A protein surface that mixes charged, polar and oily groups poses a problem of exchange: every polar group that a binder strips of water needs a new partner, and every nonpolar patch needs a cover of the right shape. Here that surface belonged to a DRBM domain of human double-stranded RNA-binding protein Staufen homolog 2, and the binder was an antibody Fv.

The target sequence was: TPTVELNGLAMKRGEPAIYRPLDPKPFPNYRANYNFRGMYNQRYHCPVPKIFYVQLTVGNNEFFGEGKTRQAARHNAAMKALQALQN

The starting design was: VH: EVQLVESGGGLVQPGGSLRLSCAASGFIISLSSMNWVRQAPGKGLEWVGQIKSISDGSTTHYAESVKGRFTISRDDSKNSLYLQMNSLKTEDTAVYYCARGFNYDNEIKYWGQGTTVTVSS VL: DIVMTQTPLSLSVTPGQPASISCKSSQSLLDNDGDNLLNWVLQKPGQSPQRLIYEGSNRDSGVPDRFSGSGSGTDFTLKISRVEAEDVGVYYCMQSLGLYTFGQGTKLEIK

Folding the sequences together gives this model.
């Protein structure tokens, strides 16, 4: 899984991977990578799906993840970290 | 250790141009929002502009006082931030700081030592 | 632009005594989740700025607990319960709700 793979990379680099769960609170300058609410809100008045957010820190680099579950958000953040930190 | 080192300041005449650089180390600059903040002699801090992270589309934003004259850019291969200053005015005289924000809370936490720009005849 | 107004602009304090700095914004700094997007920044003499408080009341790591932030919406206060010599410098409030703007700064001096 992305989180297991990232743990291996983080150990190799000597940089701990730290996940911080976040409340769903977008800053005015923040843009979510996914917007499940837009399509489901417009024509059918459906409930907006709950989105979980996580902040992942690897050394001095920060990544933001989101998903339908906390684990999905962690996986999303880990994938971004792997893409950015693998040389 | 996160470090931000500004360079490129100097003396320039009104109407001139100058390019400031900020070398980042200890983190990948494209993964953060990066800001320029300036401080005129004996005055307070003034935000100048920012470039957003790659994940936020690398969009640029500027204070009204510099819009149209200043351009922020980033060179990811050199891990460096730039400020191109054109049509300089005496009011632009200041110490210019490079400052790192974070994507989530958009808070400015890490600051460089600054580089001095003097716009004078 | 969101205008930030600090009072006083200068403050002279006897060591060991409290200090209080006010910051008012031209519009509410509450975000959609009810968090106040206000920061307090200290610039010590000859140094670069450093963040003390974020989101109105949260101390950054390494900031002594004699510093506290309070307030909400448009009115914010930074308090130093017992001023020490190392606290001298210029204190700025900064909003991060709509890009960034700083207050004018408050110079803290020891009597």
């Amino acid at each position: 899984t992305p989180t297991v793979e990232l743990n291996g990379l983080a150990m190799k680099r000597g940089e701990p991977a730290i996940y911080r769960p976040l409340d769903p609170k977008p800053f005015p300058n923040y843009r979510a990578n996914y917007n499940f609410r837009g399509m489901y809100n417009q024509r059918y008045h459906c409930p907006v799906p709950k989105i979980f957010y996580v902040q992942l820190t690897v050394g001095n680099n920060e990544f933001f993840g989101e998903g339908k579950t906390r684990q999905a958000a962690r996986h999303n953040a880990a994938m971004k970290a792997l893409q950015a930190l693998q040389n | 250790e996160v470090q931000l080192v500004e360079s490129g300041g100097g003396l320039v005449q009104p109407g001139g141009s100058l390019r400031l650089s900020c070398a980042a180390s200890g983190f990948i600059i494209s993964l953060s929002s990066m800001n320029w903040v300036r401080q005129a002699p004996g005055k307070g801090l003034e935000w100048v502009g920012q470039i957003k992270s790659i994940s936020d589309g690398s969009t640029t934003h500027y204070a009204e006082s510099v819009k149209g004259r200043f351009t922020i850019s980033r060179d990811d291969s050199k891990n460096s931030l730039y400020l191109q200053m054109n049509s300089l005015k005496t009011e632009d005289t200041a110490v210019y700081y490079c400052a790192r924000g974070f994507n989530y809370d958009n808070e400015i936490k890490y600051w460089g030592q600054g580089t001095t720009v003097t716009v004078s005849s | 632009d969101i205008v930030m107004t600090q009072t006083p602009l200068s403050l002279s304090v006897t060591p060991g005594q409290p200090a209080s700095i006010s910051c008012k914004s031209s519009q509410s700094l509450l975000d959609n989740d009810g968090d106040n997007l206000l920061n307090w920044v200290l610039q010590k003499p000859g140094q670069s700025p450093q963040r003390l408080i974020y989101e109105g009341s949260n101390r950054d790591s390494g900031v002594p607990d004699r510093f506290s932030g309070s307030g909400s919406g448009t009115d914010f206060t930074l308090k130093i319960s017992r001023v020490e010599a190392e606290d001298v410098g210029v204190y700025y409030c900064m909003q991060s709700l709509g890009l960034y703007t700083f207050g004018q700064g408050t110079k803290l001096e020891i009597k």

Nothing was measured in a laboratory; a prediction model supplied both the structures and the verdict on each interface. Binder residues are marked HC (heavy chain) or LC (light chain) and numbered sequentially along each chain. Every round was compared with the reference, the best design up to that point. The first reference was the starting design, which could not be placed reliably on the target.

Round 1 made the change HC Y104->W in CDR-H3, and it was predicted to be deleterious. Tryptophan kept the position aromatic but enlarged the ring and removed the hydroxyl. Neither design had a dependable pose, so no contact could explain the result.

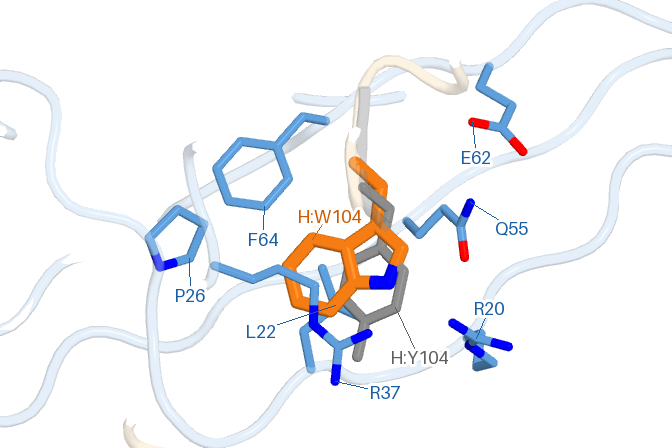
HC Y104->W near target L22, E62 and F64, with the old binder laid onto the new pose, the old side chain gray, the new one orange and target residues blue. Only one of the repeated predictions is pictured each time, with dashes for its possible hydrogen bonds; the discussion ignores those that don't recur across predictions.

Round 2 paired HC D56->E in CDR-H2 with HC F102->R in CDR-H3, a combination predicted to be neutral. One change lengthened an acid, and the other traded a ring for a positive charge. The placement remained uncertain and the individual effects unknown. Neither change was kept.

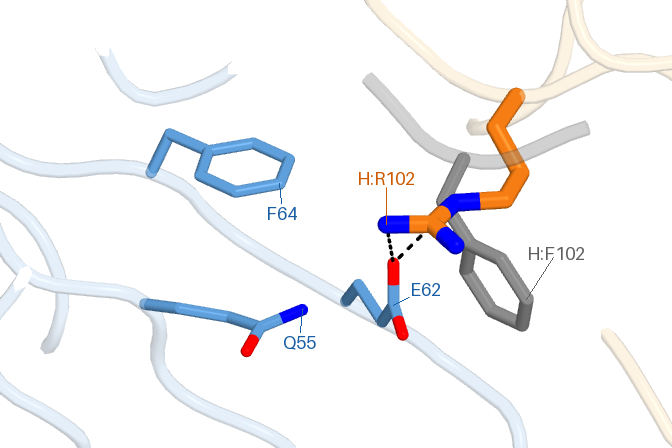
HC F102->R with target Q55, E62 and F64.

In round 3, HC L31->V in CDR-H1 and HC N103->G in CDR-H3 were together predicted to stabilize the complex. A defined pose emerged, in which HC V31 rested against target N61 and F63 while the backbone of HC G103 hydrogen-bonded to target E62. Both side chains had shrunk, which may have let the loops approach this target strand, though the credit could not be divided. Both changes entered the new reference.

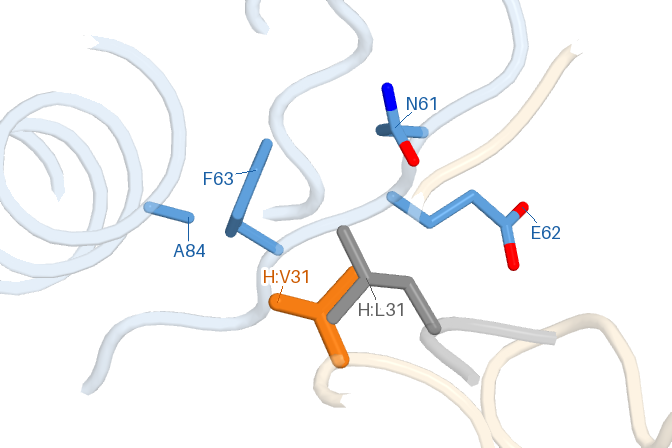
HC L31->V with target N61, E62, F63 and A84.

Round 4 combined HC G103->I with LC L97->T in CDR-L3 and was predicted to destabilize the complex. In the reference, HC G103 had bonded to target E62, whereas LC L97 had no consistent partner. The variant could no longer be placed with confidence. A branched side chain crowding the backbone bond was a plausible cause, but the light-chain change could also have contributed.

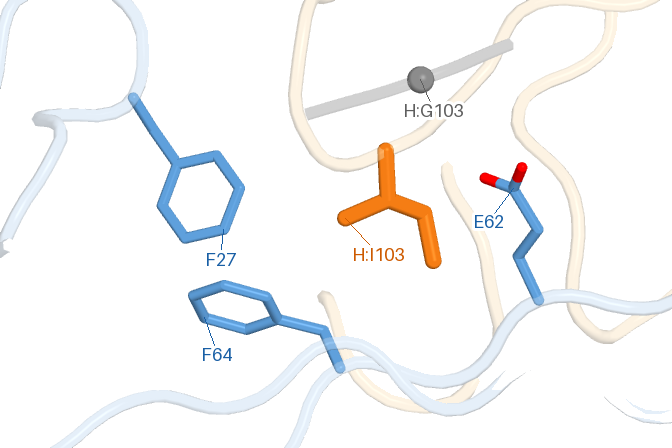
HC G103->I near target F27, E62 and F64, with the old binder superposed on the new pose.

Round 5 tested HC G103->L alone, and this was predicted to be deleterious. The defined pose, with its backbone bond to target E62, was again lost, this time through a single change. The likely reading was that the position had little room, or required a backbone conformation that glycine adopts easily.

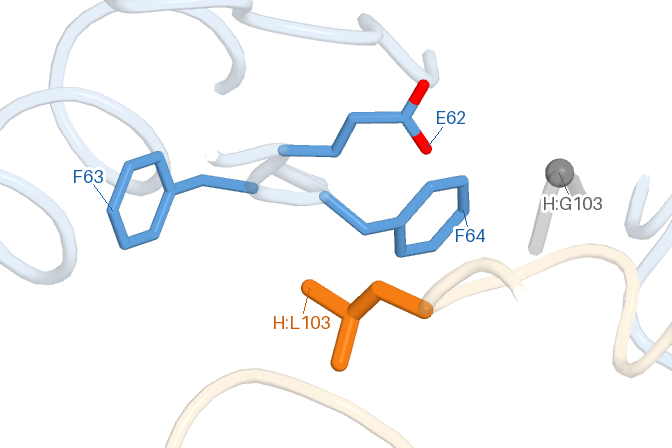
HC G103->L near target E62, F63 and F64, with the old binder overlaid on the new pose.

In round 6, HC I28->Q in CDR-H1 was predicted to destabilize the complex. The isoleucine had lain against target N61, A84 and L85, with its backbone hydrogen-bonded to N61. Glutamine left no reliable pose. Its flexible, polar side chain probably made a poor cover for the nonpolar alanine and leucine of the target helix.

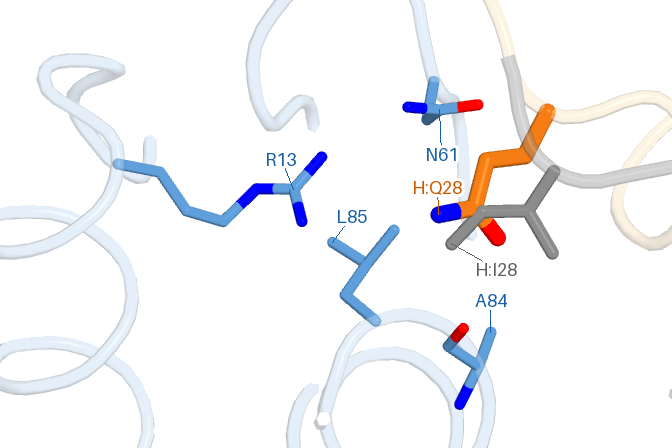
HC I28->Q with target R13, N61, A84 and L85.

Round 7 introduced HC N106->Y in CDR-H3 and LC Q27->R in CDR-L1, and the pair was predicted to be deleterious. Neither original residue had touched the target consistently, yet adding a ring and a positive charge left the placement uncertain. The contacts offered no explanation, and the round 3 design remained the reference.

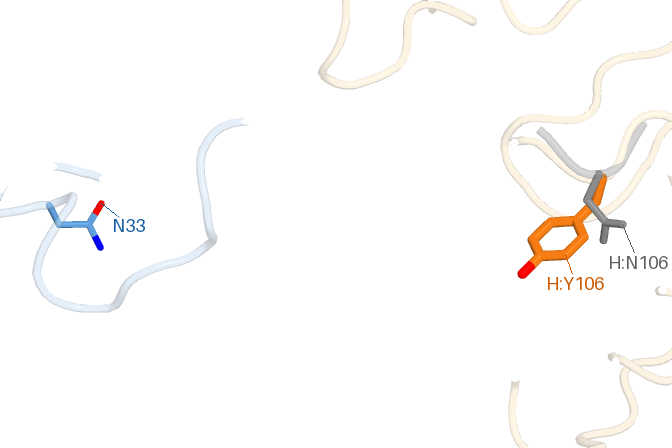
HC N106->Y with target N33.

The change in round 8, HC Y104->I, was predicted to be neutral. Tyrosine had contacted target L22, K25, Y30 and F64; isoleucine, in a shifted pose, met R31 and F64. The backbone of HC D105 gained a hydrogen bond to target Y34, but LC D33 lost its salt bridge to target K25, and HC K67 came near the similarly charged target R37. Gains and losses may have cancelled, with either side chain able to cover target F64. The reference kept its tyrosine.

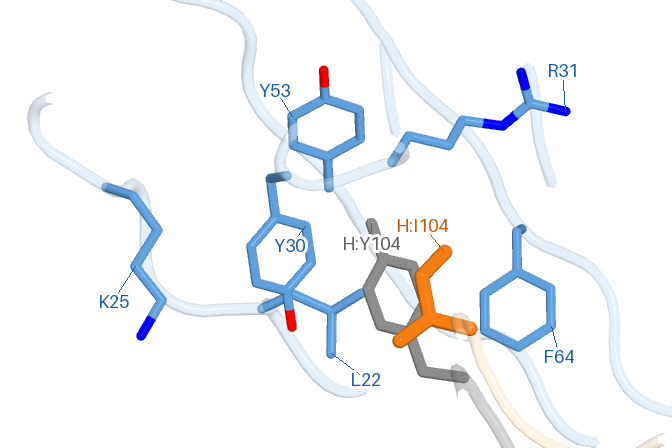
HC Y104->I with target L22, K25, Y30, R31 and F64.

Round 9 took HC N106->Y by itself, and it was predicted to destabilize the complex. Where asparagine had lacked a steady partner, tyrosine lay along target N35, F36 and R37 and hydrogen-bonded to the backbone of F36 and R37. The pose moved, adding hydrogen bonds elsewhere but breaking the salt bridge between LC D33 and target K25. Added contacts thus did not guarantee a better design, perhaps because accommodating the ring worsened the overall fit.

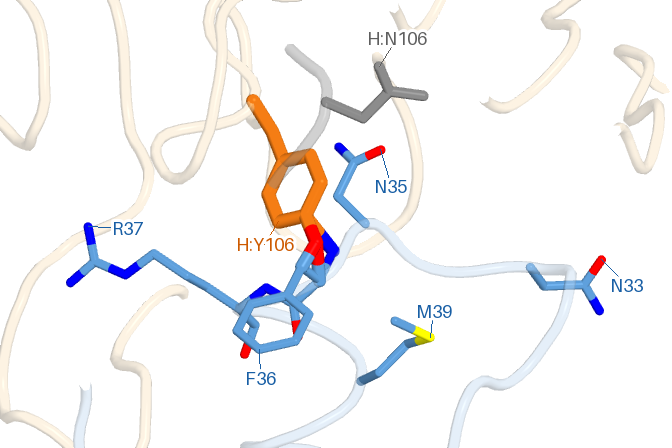
HC N106->Y with target N35, F36 and R37.

In round 10, LC D33->F in CDR-L1 was predicted to stabilize the complex greatly. Aspartate had formed the salt bridge with target K25. Phenylalanine instead settled against target L22, D23, P24 and F36, and in the adjusted pose LC N32 made a backbone-to-backbone hydrogen bond with K25. An exposed ion pair often yields little because water already solvates both charges, so covering leucine, proline and phenylalanine with a ring was probably the better trade. This design became the reference.

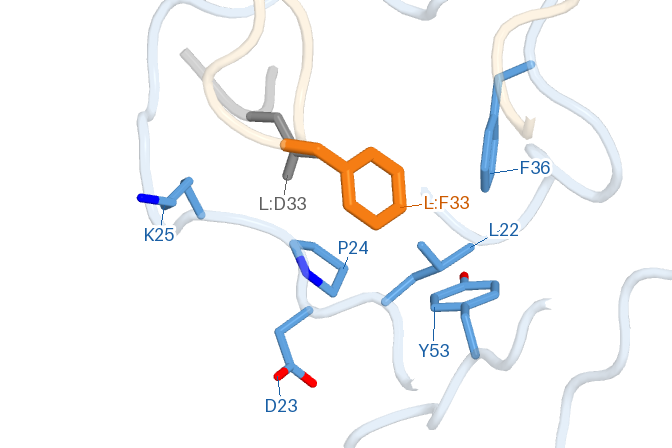
LC D33->F with target L22, D23, P24, K25 and F36.

Round 11 brought HC R100->N in CDR-H3, predicted to be deleterious. Arginine had hydrogen-bonded to the backbone of target N60, while asparagine found no lasting contact, presumably because it was too short. The binder shifted and HC S55 left target K80. New contacts with target A32, N33 and N35 apparently did not compensate.

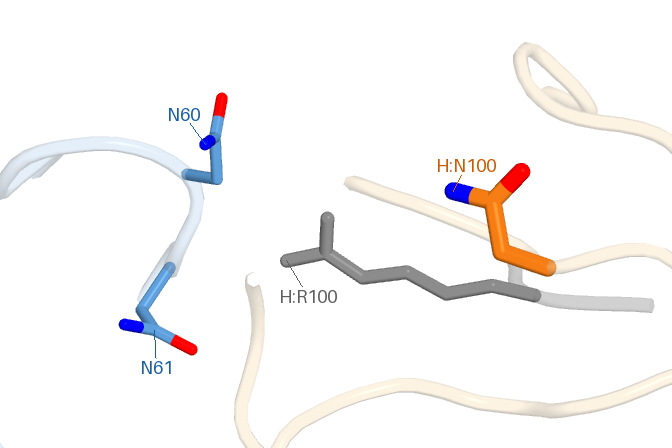
HC R100->N with target N60 and N61.

With LC F33->E, round 12 was predicted to destabilize the complex. Glutamate restored a salt bridge to target K25 and touched N29, but the ring's contacts and the LC N32 backbone bond disappeared as the pose moved. Even a further salt bridge, from HC D56 to target R31, did not rescue the design. Both acids had now fared worse than phenylalanine, supporting the inference that nonpolar packing mattered more here than charge pairing.

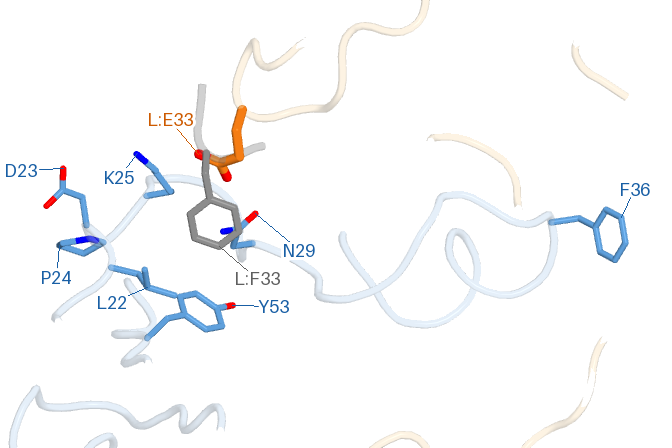
LC F33->E with target L22, P24, K25, N29 and F36.

Round 13 joined HC G103->S to LC F33->E and was predicted to be strongly deleterious. Serine retained the backbone bond to target E62. In the altered pose, LC E33 paired with target R37 but sat near the negative charge of target D23, and the LC N32 backbone bond was lost. Since the penalty exceeded that of glutamate alone, even a small side chain at HC 103 seemed costly, at least in this combination.

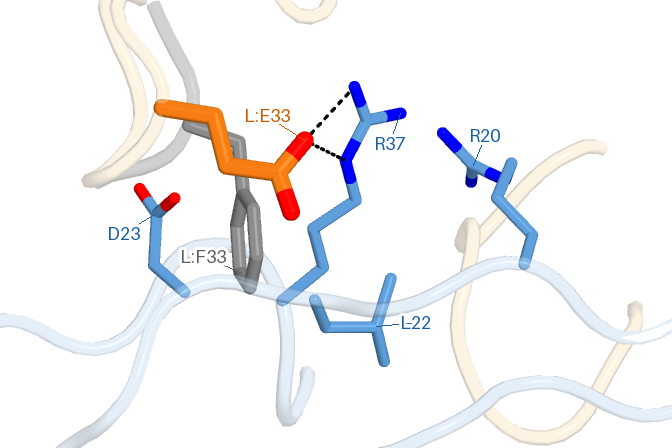
LC F33->E near target R20, L22, D23 and R37, with the old binder laid onto the new pose.

In round 14, HC I28->Y was predicted to destabilize the complex. Tyrosine preserved the backbone bond and packing at target N61 but touched L85 in place of A84. Elsewhere, HC S55 parted from target K80, while contacts formed with target N35 and N41. Taken with the glutamine result, this suggested that the site suited a compact aliphatic side chain. The round 10 design stayed as the reference.

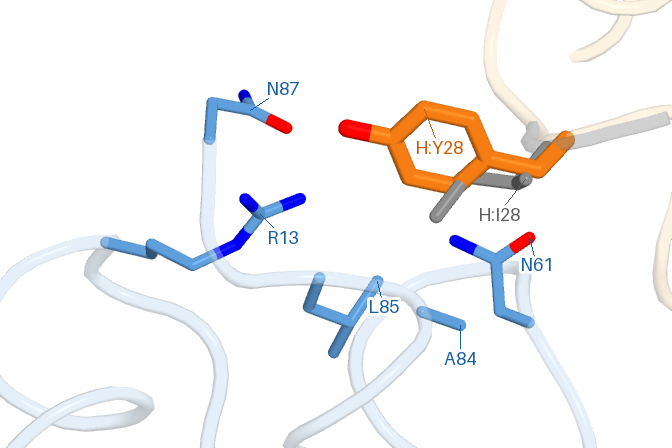
HC I28->Y with target N61, A84, L85 and N87.

Round 15 made the change HC S55->F in CDR-H2, which was predicted to be beneficial. Serine had touched only target K80, whereas phenylalanine reached F63, K80 and Q83, spanning strand and helix. HC V31 lost its contact with target N61. The ring probably gained by covering an aromatic neighbor together with the methylene groups of lysine and glutamine, and the change was kept.

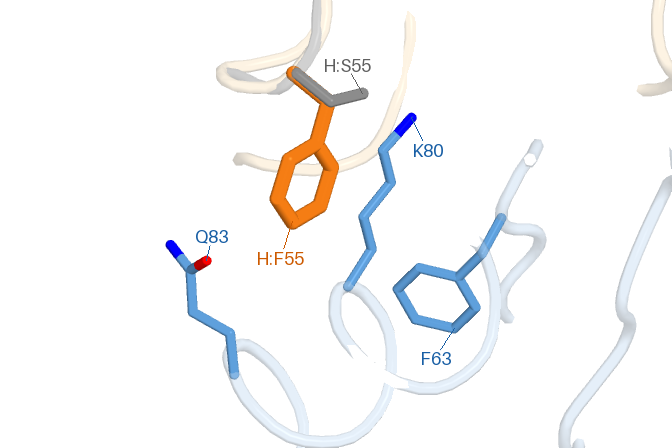
HC S55->F with target F63, K80 and Q83.

The best design overall therefore carried HC L31->V, HC S55->F, HC N103->G and LC D33->F. It was predicted to form a far more favorable complex than the starting design, although confidence in its modelled interface was only moderate.

Its sequence was: VH: EVQLVESGGGLVQPGGSLRLSCAASGFIISVSSMNWVRQAPGKGLEWVGQIKSIFDGSTTHYAESVKGRFTISRDDSKNSLYLQMNSLKTEDTAVYYCARGFGYDNEIKYWGQGTTVTVSS VL: DIVMTQTPLSLSVTPGQPASISCKSSQSLLDNFGDNLLNWVLQKPGQSPQRLIYEGSNRDSGVPDRFSGSGSGTDFTLKISRVEAEDVGVYYCMQSLGLYTFGQGTKLEIK

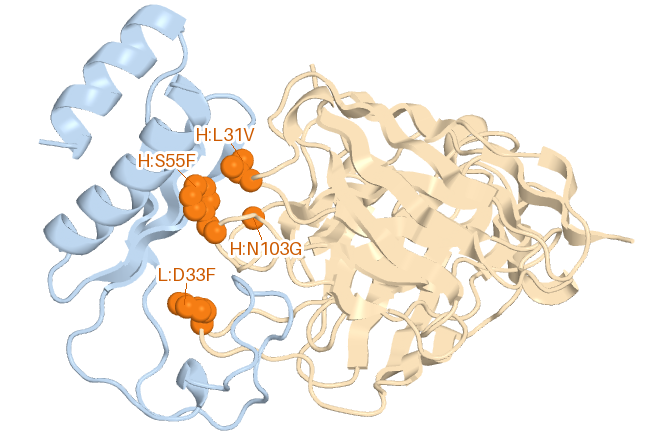
The whole final complex, with the target pale blue, the binder pale orange and the side chains that differ from the start as orange spheres.

For this target, the predictions favored a close backbone approach to the stretch from N60 to F64. That meant glycine at HC 103 beside target E62, a compact aliphatic residue at HC 28 against target N61 and A84, and the long reach of HC R100 to the backbone of target N60. HC V31 lay on target F63, though its own contribution was never isolated. On either side, the predictions favored aromatic rings: LC F33 over target L22, P24 and F36, and HC F55 against target F63, K80 and Q83. HC 104 accepted tyrosine or isoleucine against target F64, while HC N106 and CDR-L3 met the target loop around N35. The predictions disfavored added bulk at HC 103, glutamine or tyrosine at HC 28, a short amide at HC 100, tyrosine at HC 106 and, in the starting design, tryptophan at HC 104. They also disfavored an acid at LC 33, even when it formed a salt bridge.